Editing a minibinder against bacterial cytochrome c

The binder covers a mixed surface on its target, a bacterial cytochrome c. Aromatic and aliphatic side chains from several strands and neighbouring loops form a nonpolar patch, with a helical stretch alongside and charged residues around the rim. Every structure and binding effect described here is computed, and none is measured.

Target sequence: MMKRFLLAVTILTGLSMATEHKVTYPKEYRTWTHVKSMVINDAHSLSDPFEGMHHIYANTKAMDGLKKQDYKNGATFVFDLLSAERSKEATVEGERKFVGVMEYNNTKYPKTGNWGFEAFAGDSTDKRVVKDSGVSCFQCHVAVEKKSYVFSEYRK

Starting binder, 77 residues: GPDSEERKAYQRFKRNWFLLQFFDYLEDMKRRGDPVEEEDVADMLKSLSGFQEALGMSPEAQKEALAELLALIEAAR

Predicted structure:
Amino acid sequence: MMKRFLLAVTILTGLSMATEHKVTYPKEYRTWTHVKSMVINDAHSLSDPFEGMHHIYANTKAMDGLKKQDYKNGATFVFDLLSAERSKEATVEGERKFVGVMEYNNTKYPKTGNWGFEAFAGDSTDKRVVKDSGVSCFQCHVAVEKKSYVFSEYRK
Amino acid sequence: GPDSEERKAYQRFKRNWFLLQFFDYLEDMKRRGDPVEEEDVADMLKSLSGFQEALGMSPEAQKEALAELLALIEAAR
């Protein structure tokens, strides 16, 4: 009786996890290739909430995708947004606001151009912000369909 | 209520993230010395239309988002 109950729960749990196409948290993304940065000042029309310093990172597969315009499963870009702490002499990174992620997978995300979209709040690895499975995120990226839905360019 | 305010905050966050992608794209074009062509504008407007539909934006919010996108494009020209 208990063994069949545990098996049934395991199967049901496994099916639930398999049908959730969750974007993977990009562990160690600050060690990846730095693609570009931008500082958004408080006078910018988009300063709420994007005032701060953001960095774009790409893993090896994503860098290959940028060069070839052909992405493989696991290619990932990160939008790392931190506050910009200003002083007389410098602007430095402050607290992290959120981590935006684009993950390529042609079996997980076929409805959004093979890209999964997510954002993680602050330094959290599990507090997800995107609520529509990335559909609205993807609609923005349609503008760059000819670049495989990727806006970012590597800043040499 | 709190749910209404939370939903409005989320829509504003998504809208401004949408516009930030285009701002970043336009800044790269400016850095390269590339002109903003009519095809680029058409692509951005089509993208905005799909975004507004996906997010279920009110007519007033749609008008505001369009005005902001057009302002970003004009500033880049």

The binder's first helix lies across target M38, I40, L46, F50, F79 and F98 and also reaches C140 and F151. Its second helix meets the target between S136 and A143. Each candidate is made from the reference, the best design so far, and compared with it. All edits are in the binder, and the first reference is the starting design.

1. What does F13Y/M44K do? Result: The candidate is predicted to bind much more weakly. In the reference, binder F13 sits among target P49, F50, F98 and V129, while M44 in the second helix only grazes target A143. The candidate cannot be placed reliably on the target, so its contacts are unknown. A hydroxyl in nonpolar surroundings could be costly, as could a charge in place of methionine, but the two effects cannot be separated.

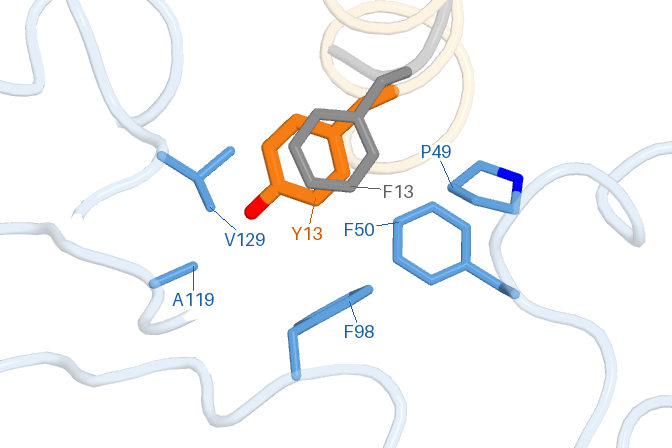
F13Y beside target P49, F50, F98 and V129, with the old side chain in gray, the new one in orange and target residues in blue. Each close-up shows one of several predicted models, with close polar atoms joined by dashes; the text counts only contacts that most of the models share.

2. How does D43L fare? Result: Predicted affinity is about the same, and the reference stays. Binder D43, in the second helix, rests against target A143, whereas leucine only brushes it. Making this side chain nonpolar creates no new packing.

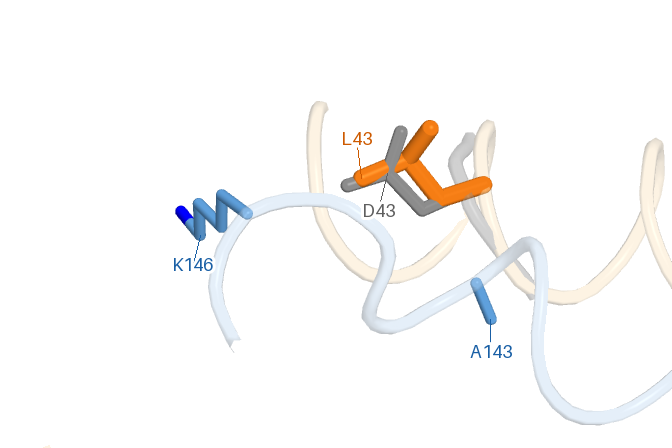
D43L with target A143 and K146.

3. What happens with F18R/F51W? Result: Predicted affinity is far lower. Binder F18 in the first helix lies against target C140, and F51 in the second against target S136. No dependable bound arrangement emerges for the candidate. Arginine may be hard to bury against the target's helical stretch, or tryptophan may be too bulky there.

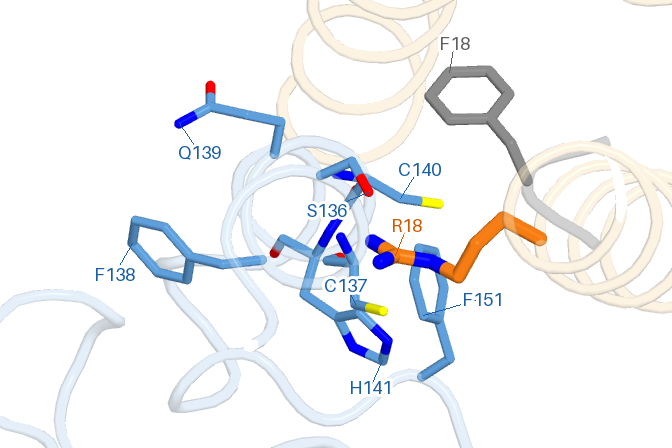
F18R, laid onto the reference's pose, near target S136 to H141 and F151.

4. How does E6M/Y25W compare? Result: This pair is predicted to bind much more weakly. Binder E6, early in the first helix, forms a salt bridge with target K131, while methionine finds no lasting partner. Binder W25 meets target V144 and F151, as tyrosine does. Elsewhere, binder F13 leaves target V129, W17 leaves target G100, and K14 loses its hydrogen bond to target S136. The missing charge pair or the larger ring may shift the helix.

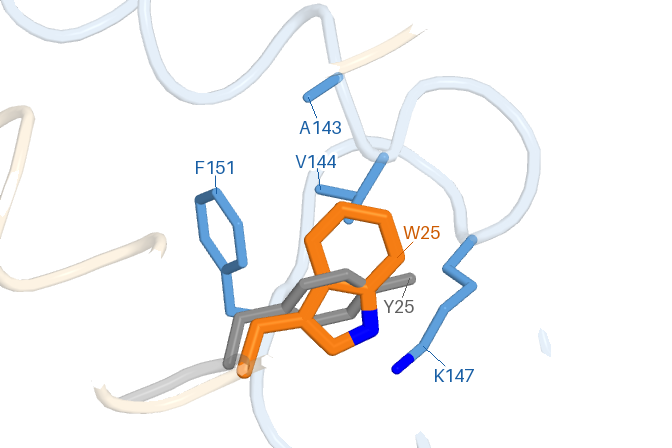
Y25W with target A143, V144, K147 and F151.

5. What is the effect of F23S? Result: Predicted affinity is lower. The ring of binder F23, in the first helix, covers target M38, I40 and H44, whereas serine scarcely reaches H44. The salt bridge from binder R31 to target E153 also disappears. Since this edit comes alone, it suggests that a small polar side chain leaves too much of this patch uncovered.

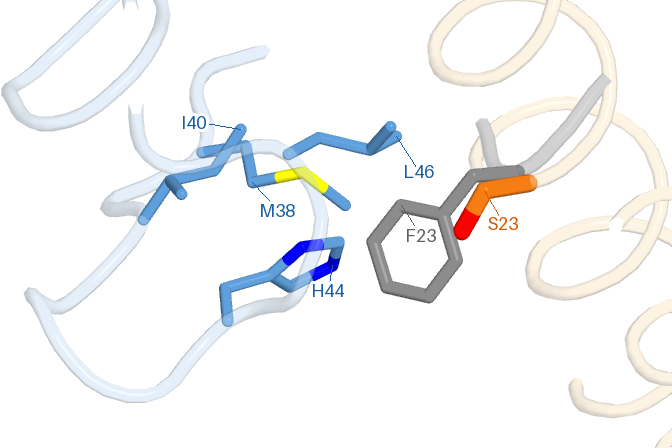
F23S with target M38, I40, H44 and L46.

6. What comes of L20Y/F22I? Result: The candidate is predicted to bind more weakly. Binder L20 nestles among target I40, L46, F50 and F79. Tyrosine keeps I40 but trades the others for target M38, which suggests a poor fit in the leucine's space. Binder I22 retains target F151 but lacks phenylalanine's contacts with C140 and A143, and binder W17 draws away from target G100 and A119. New contacts from the second helix to target V142 do not make up the difference, and neither edit is tested alone.

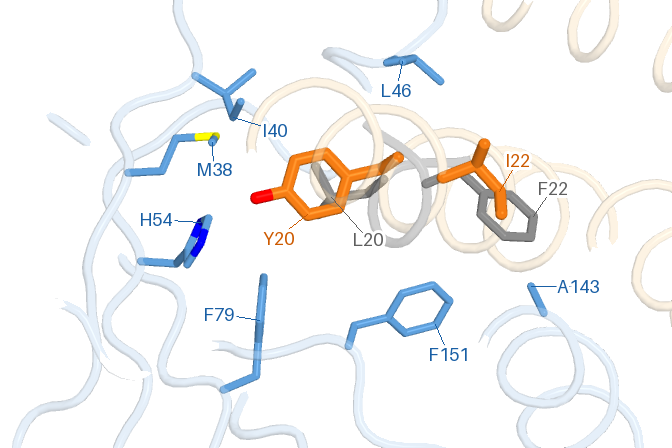
L20Y/F22I with target M38, I40, L46, F79, A143 and F151.

7. Where does W17L/D43A land? Result: Its predicted affinity is much lower. Binder W17 spreads its indole over target F50, F79, F98, G100 and A119, of which leucine reaches only F50. Binder A43 still touches target A143, though binder F13 loses target V129 and R31 loses its salt bridge to target E153. The smaller side chain at 17 is the likelier cause: glycine and alanine on the target leave room that a broad ring can fill.

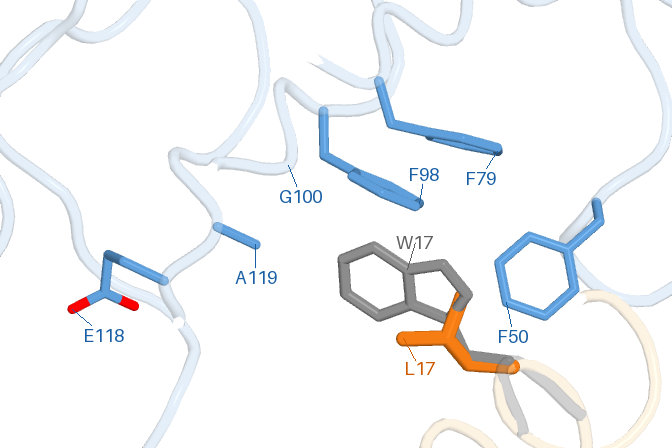
W17L with target F50, F79, F98, G100 and A119.

8. What does F23W/E27D do? Result: Predicted binding is essentially unchanged, so neither edit is kept. Binder W23 holds on to target M38 and H44 but not I40, and shortening binder E27 removes a faint contact with target M38. Binder D40 gains a salt bridge to target K146, while R31 loses its bridge to target E153 and comes near the like charge of target K36. A different aromatic ring appears acceptable at 23, although gains and losses may be cancelling.

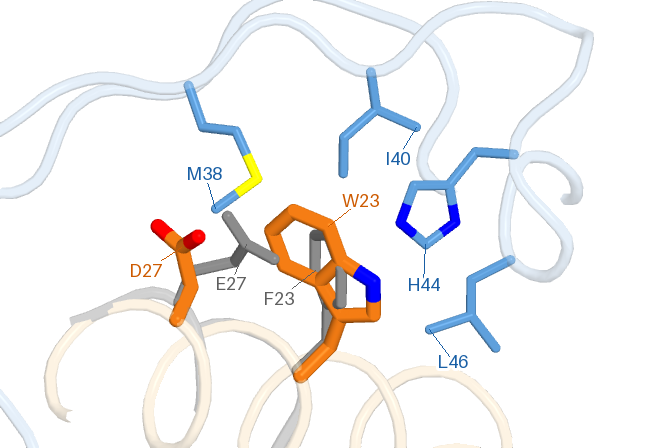
F23W/E27D with target M38, I40, H44 and L46.

9. How does F13L/R31W fare? Result: It is predicted to bind more weakly. Binder L13 keeps target P49 and F50 but falls short of F98 and V129. Binder W31 still lies against target R155, without arginine's like charge, but cannot form the salt bridge to target E153. Binder W17 also slips from target G100 and A119, and L20 from target I40. The shorter reach at 13, the lost charge pair or both could be responsible.

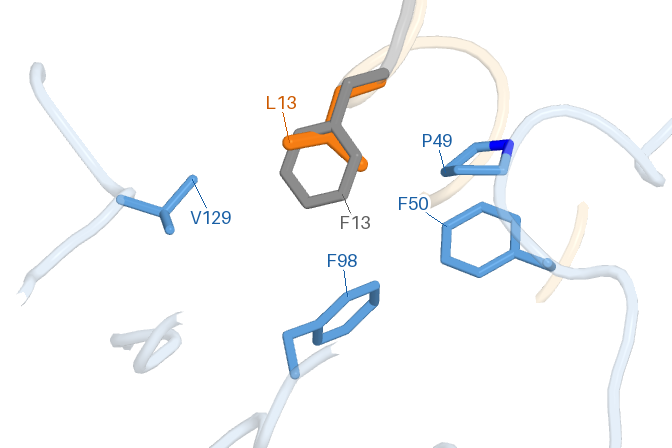
F13L with target P49, F50, F98 and V129.

10. What follows from D24R? Result: Predicted affinity is far lower. Binder D24, in the first helix, pairs with the positive charge of target K36 and touches target M38. The arginine candidate has no trustworthy placement. A plausible reading is that a long, positive side chain is repelled by target K36, crowds the nearby strands, or both.

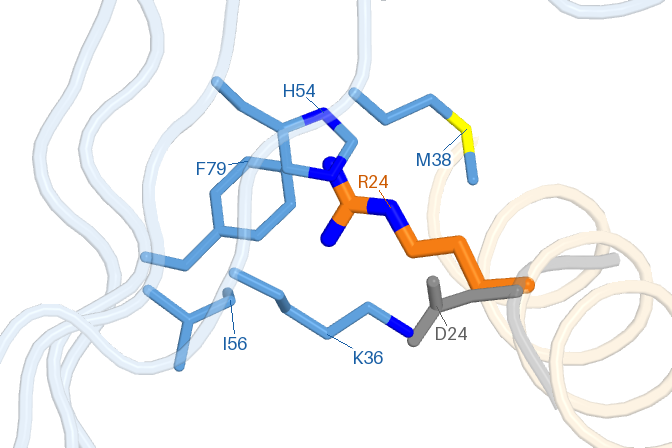
D24R, laid onto the reference's pose, with target K36, M38, H54, I56 and F79.

11. What about F23D/S47N? Result: The candidate is predicted to bind much more weakly. In the reference, binder F23 covers target M38, I40 and H44, and S47 in the second helix hydrogen-bonds to the backbone of target Q139 and C140. The new complex is too uncertain to read contacts from. Aspartate would bring a charge to a largely nonpolar patch, and asparagine may not fit where serine approaches the backbone so closely.

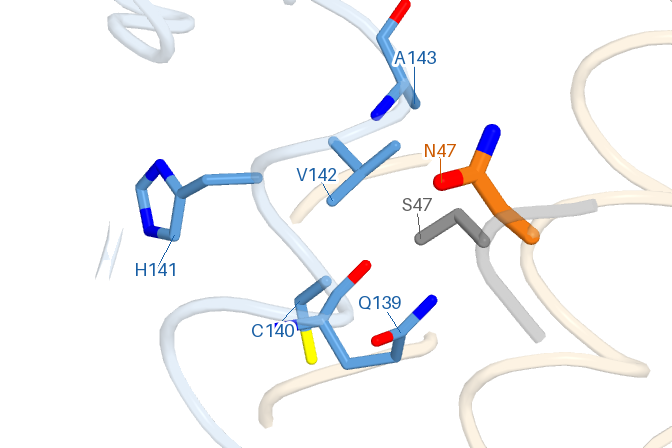
S47N with target Q139 to A143.

12. How does L20R/R31W compare? Result: Predicted affinity is lower. Binder R20 still touches target I40, F50 and F79 but loses L46, and it carries a charge into nonpolar surroundings. Binder W31 has no stable contact here, giving up target E153 and R155. Binder Y10 gains target V130, but W17 loses target G100 and A119, and D24 loses its salt bridge to target K36. Either edit could account for the decline.

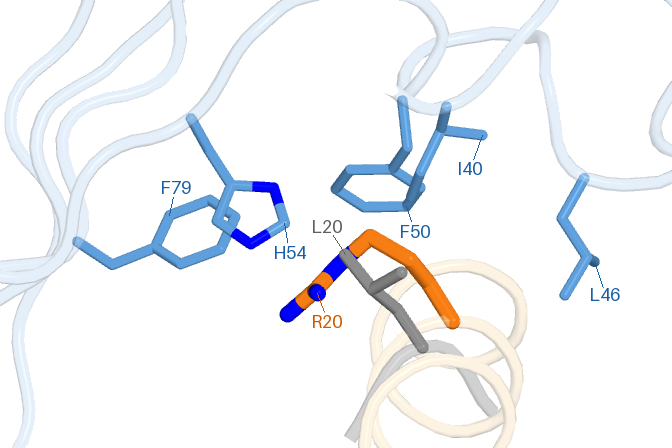
L20R with target I40, L46, F50, H54 and F79.

13. What happens with D24E/E38D? Result: The candidate is predicted to bind more tightly and becomes the reference, carrying both edits forward. Binder E24 keeps target M38 and exchanges the salt bridge to target K36 for packing and a hydrogen bond with target H54. Binder position 38, in the second helix, has no persistent target contact before or after. Glutamate's extra methylene, which lets it reach the histidine, is the likelier explanation, though the edits are not tested separately.

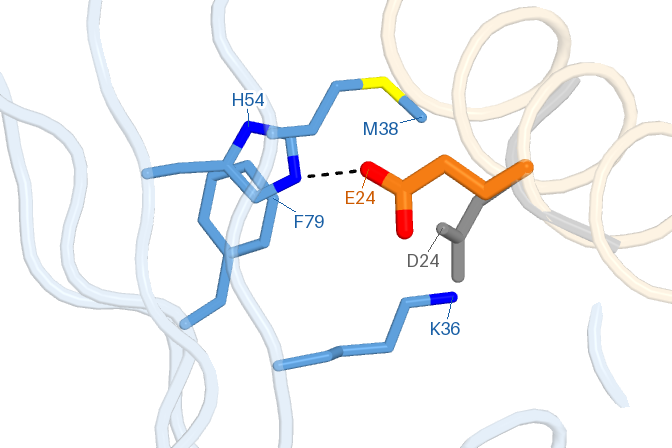
D24E with target K36, M38, H54 and F79.

14. What is the effect of F22Y/E39I? Result: Predicted affinity is much lower than that of the new reference. Binder Y22 keeps target A143 but loses C140 and F151, and isoleucine removes the salt bridge that binder E39 makes with target K146. Binder W17, Q21 and Y25 lose target A119, C140 and V144 respectively. Gains elsewhere, including a salt bridge from binder K14 to target D132, do not compensate. The added hydroxyl, the missing charge or both may alter how the helices sit.

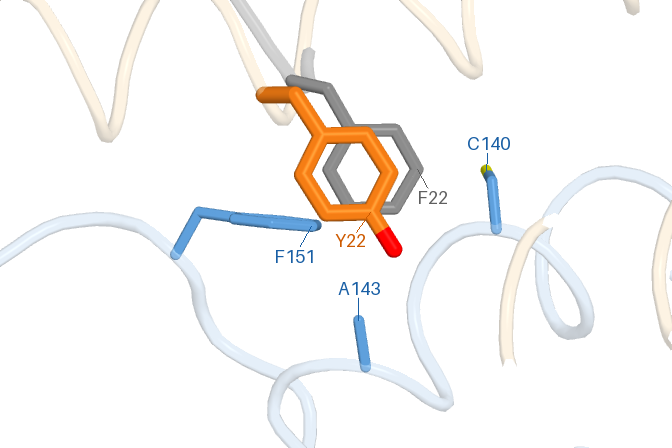
F22Y with target C140, A143 and F151.

15. Where does F23Q/F51Y land? Result: This pair is predicted to bind far more weakly. Binder Q23 hydrogen-bonds to target H44 but gives up the ring's packing against M38, I40 and H44. Binder Y51 keeps target S136 and adds Q139. A few contacts appear elsewhere, while binder A54 leaves target V135. Losing the ring at 23 would fit the result for F23S, although a cost from the tyrosine cannot be excluded.

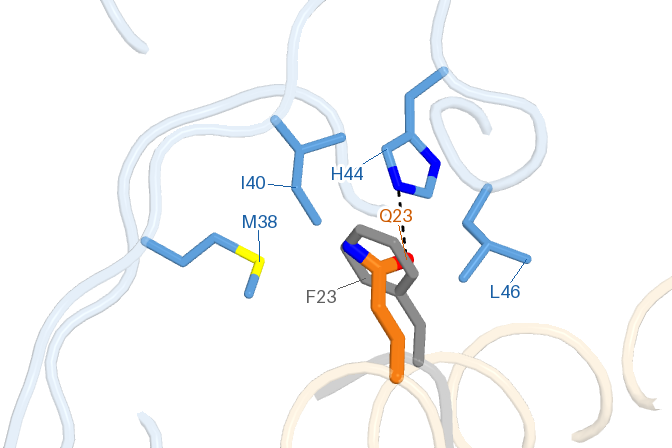
F23Q with target M38, I40, H44 and L46.

16. What does F23Y do? Result: Predicted affinity is higher, and the edit joins D24E/E38D in the reference. Binder Y23 lies against target M38 and H44, no longer touches I40, and shows no new hydrogen bond. The contacts do not explain the gain. A ring with a polar tip may simply suit a site bordered by histidine.

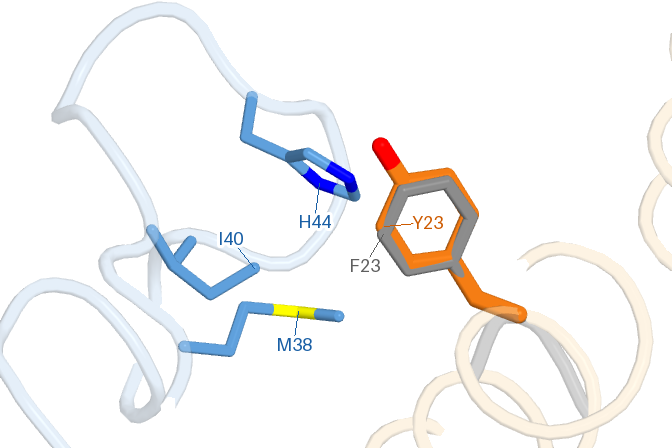
F23Y with target M38, I40 and H44.

17. How does K14M/F22I fare? Result: The candidate is predicted to bind more tightly, and both edits are kept. Binder K14 hydrogen-bonds to target S136, whereas methionine only skims S136 and C137. Binder I22 retains target F151 and gives up C140 and A143. These sparser contacts do not account for the improvement. F22I also appears in candidate 6, so the loss there may owe more to L20Y, but neither edit here can be credited alone.

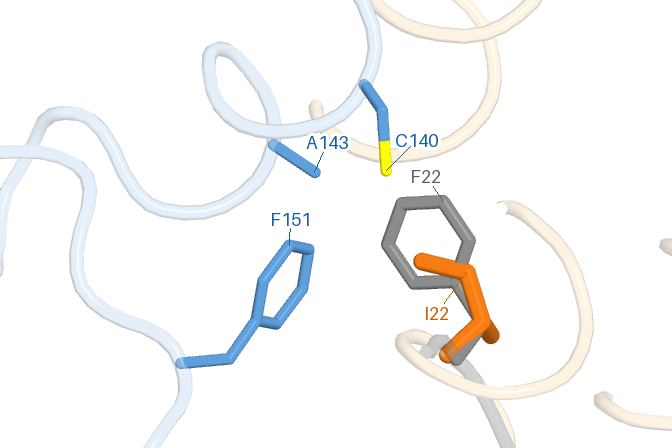
F22I with target C140, A143 and F151.

The best design overall is candidate 17, which carries K14M/F22I/F23Y/D24E/E38D. It is predicted to bind much more tightly than the starting design, and its interface is modelled with confidence.

Final binder: GPDSEERKAYQRFMRNWFLLQIYEYLEDMKRRGDPVEDEDVADMLKSLSGFQEALGMSPEAQKEALAELLALIEAAR

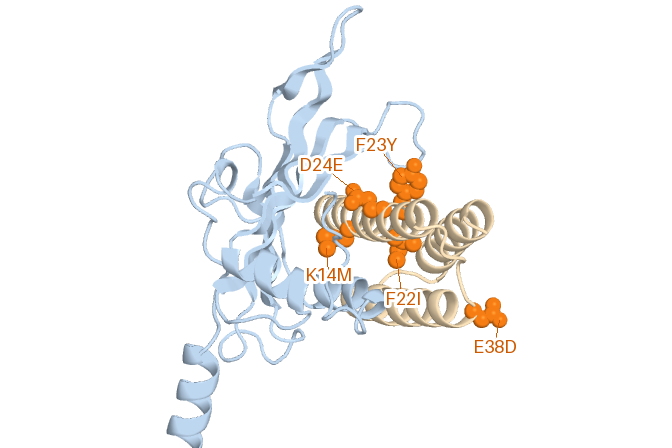
The whole final complex, with the target in pale blue, the binder in pale orange and the side chains that differ from the start as orange spheres.

What does this target want from a binder? The predictions favor a first helix with a well-fitted nonpolar face. Binder W17 spans the patch around target F50, F79 and F98, with phenylalanine at 13 and leucine at 20 on either side. Several candidates with lower predicted affinity lose the contact between W17 and target G100 or A119, which suggests that the seating of this ring matters. Binder F18, Q21 and Y25 extend the interface over target C140, V144 and F151.

The clearest preferences are at binder positions 23 and 24. The predictions favor an aromatic ring at 23 against target M38 and H44, with tyrosine the best of those tried. At 24 they favor an acidic side chain, probably glutamate for its reach to target H54. Isoleucine at 22 and methionine at 14 do well together. In the second helix, the best design keeps the small S47 against the target backbone and F51 against target S136, while position 43 tolerates leucine without benefit. Around the rim, binder D28 pairs with target K36, binder R31 and R32 with target E153, and binder D40 with target K146.

The predictions argue against arginine at 24 and nonaromatic polar residues at 23. More tentatively, because these edits come in pairs, they disfavor shrinking 13 or 17, placing a charge at 18 or 20, using tyrosine at 13, 20 or 22, enlarging 25, 47 or 51, and replacing the charged residues at 6, 31 or 39 with nonpolar ones.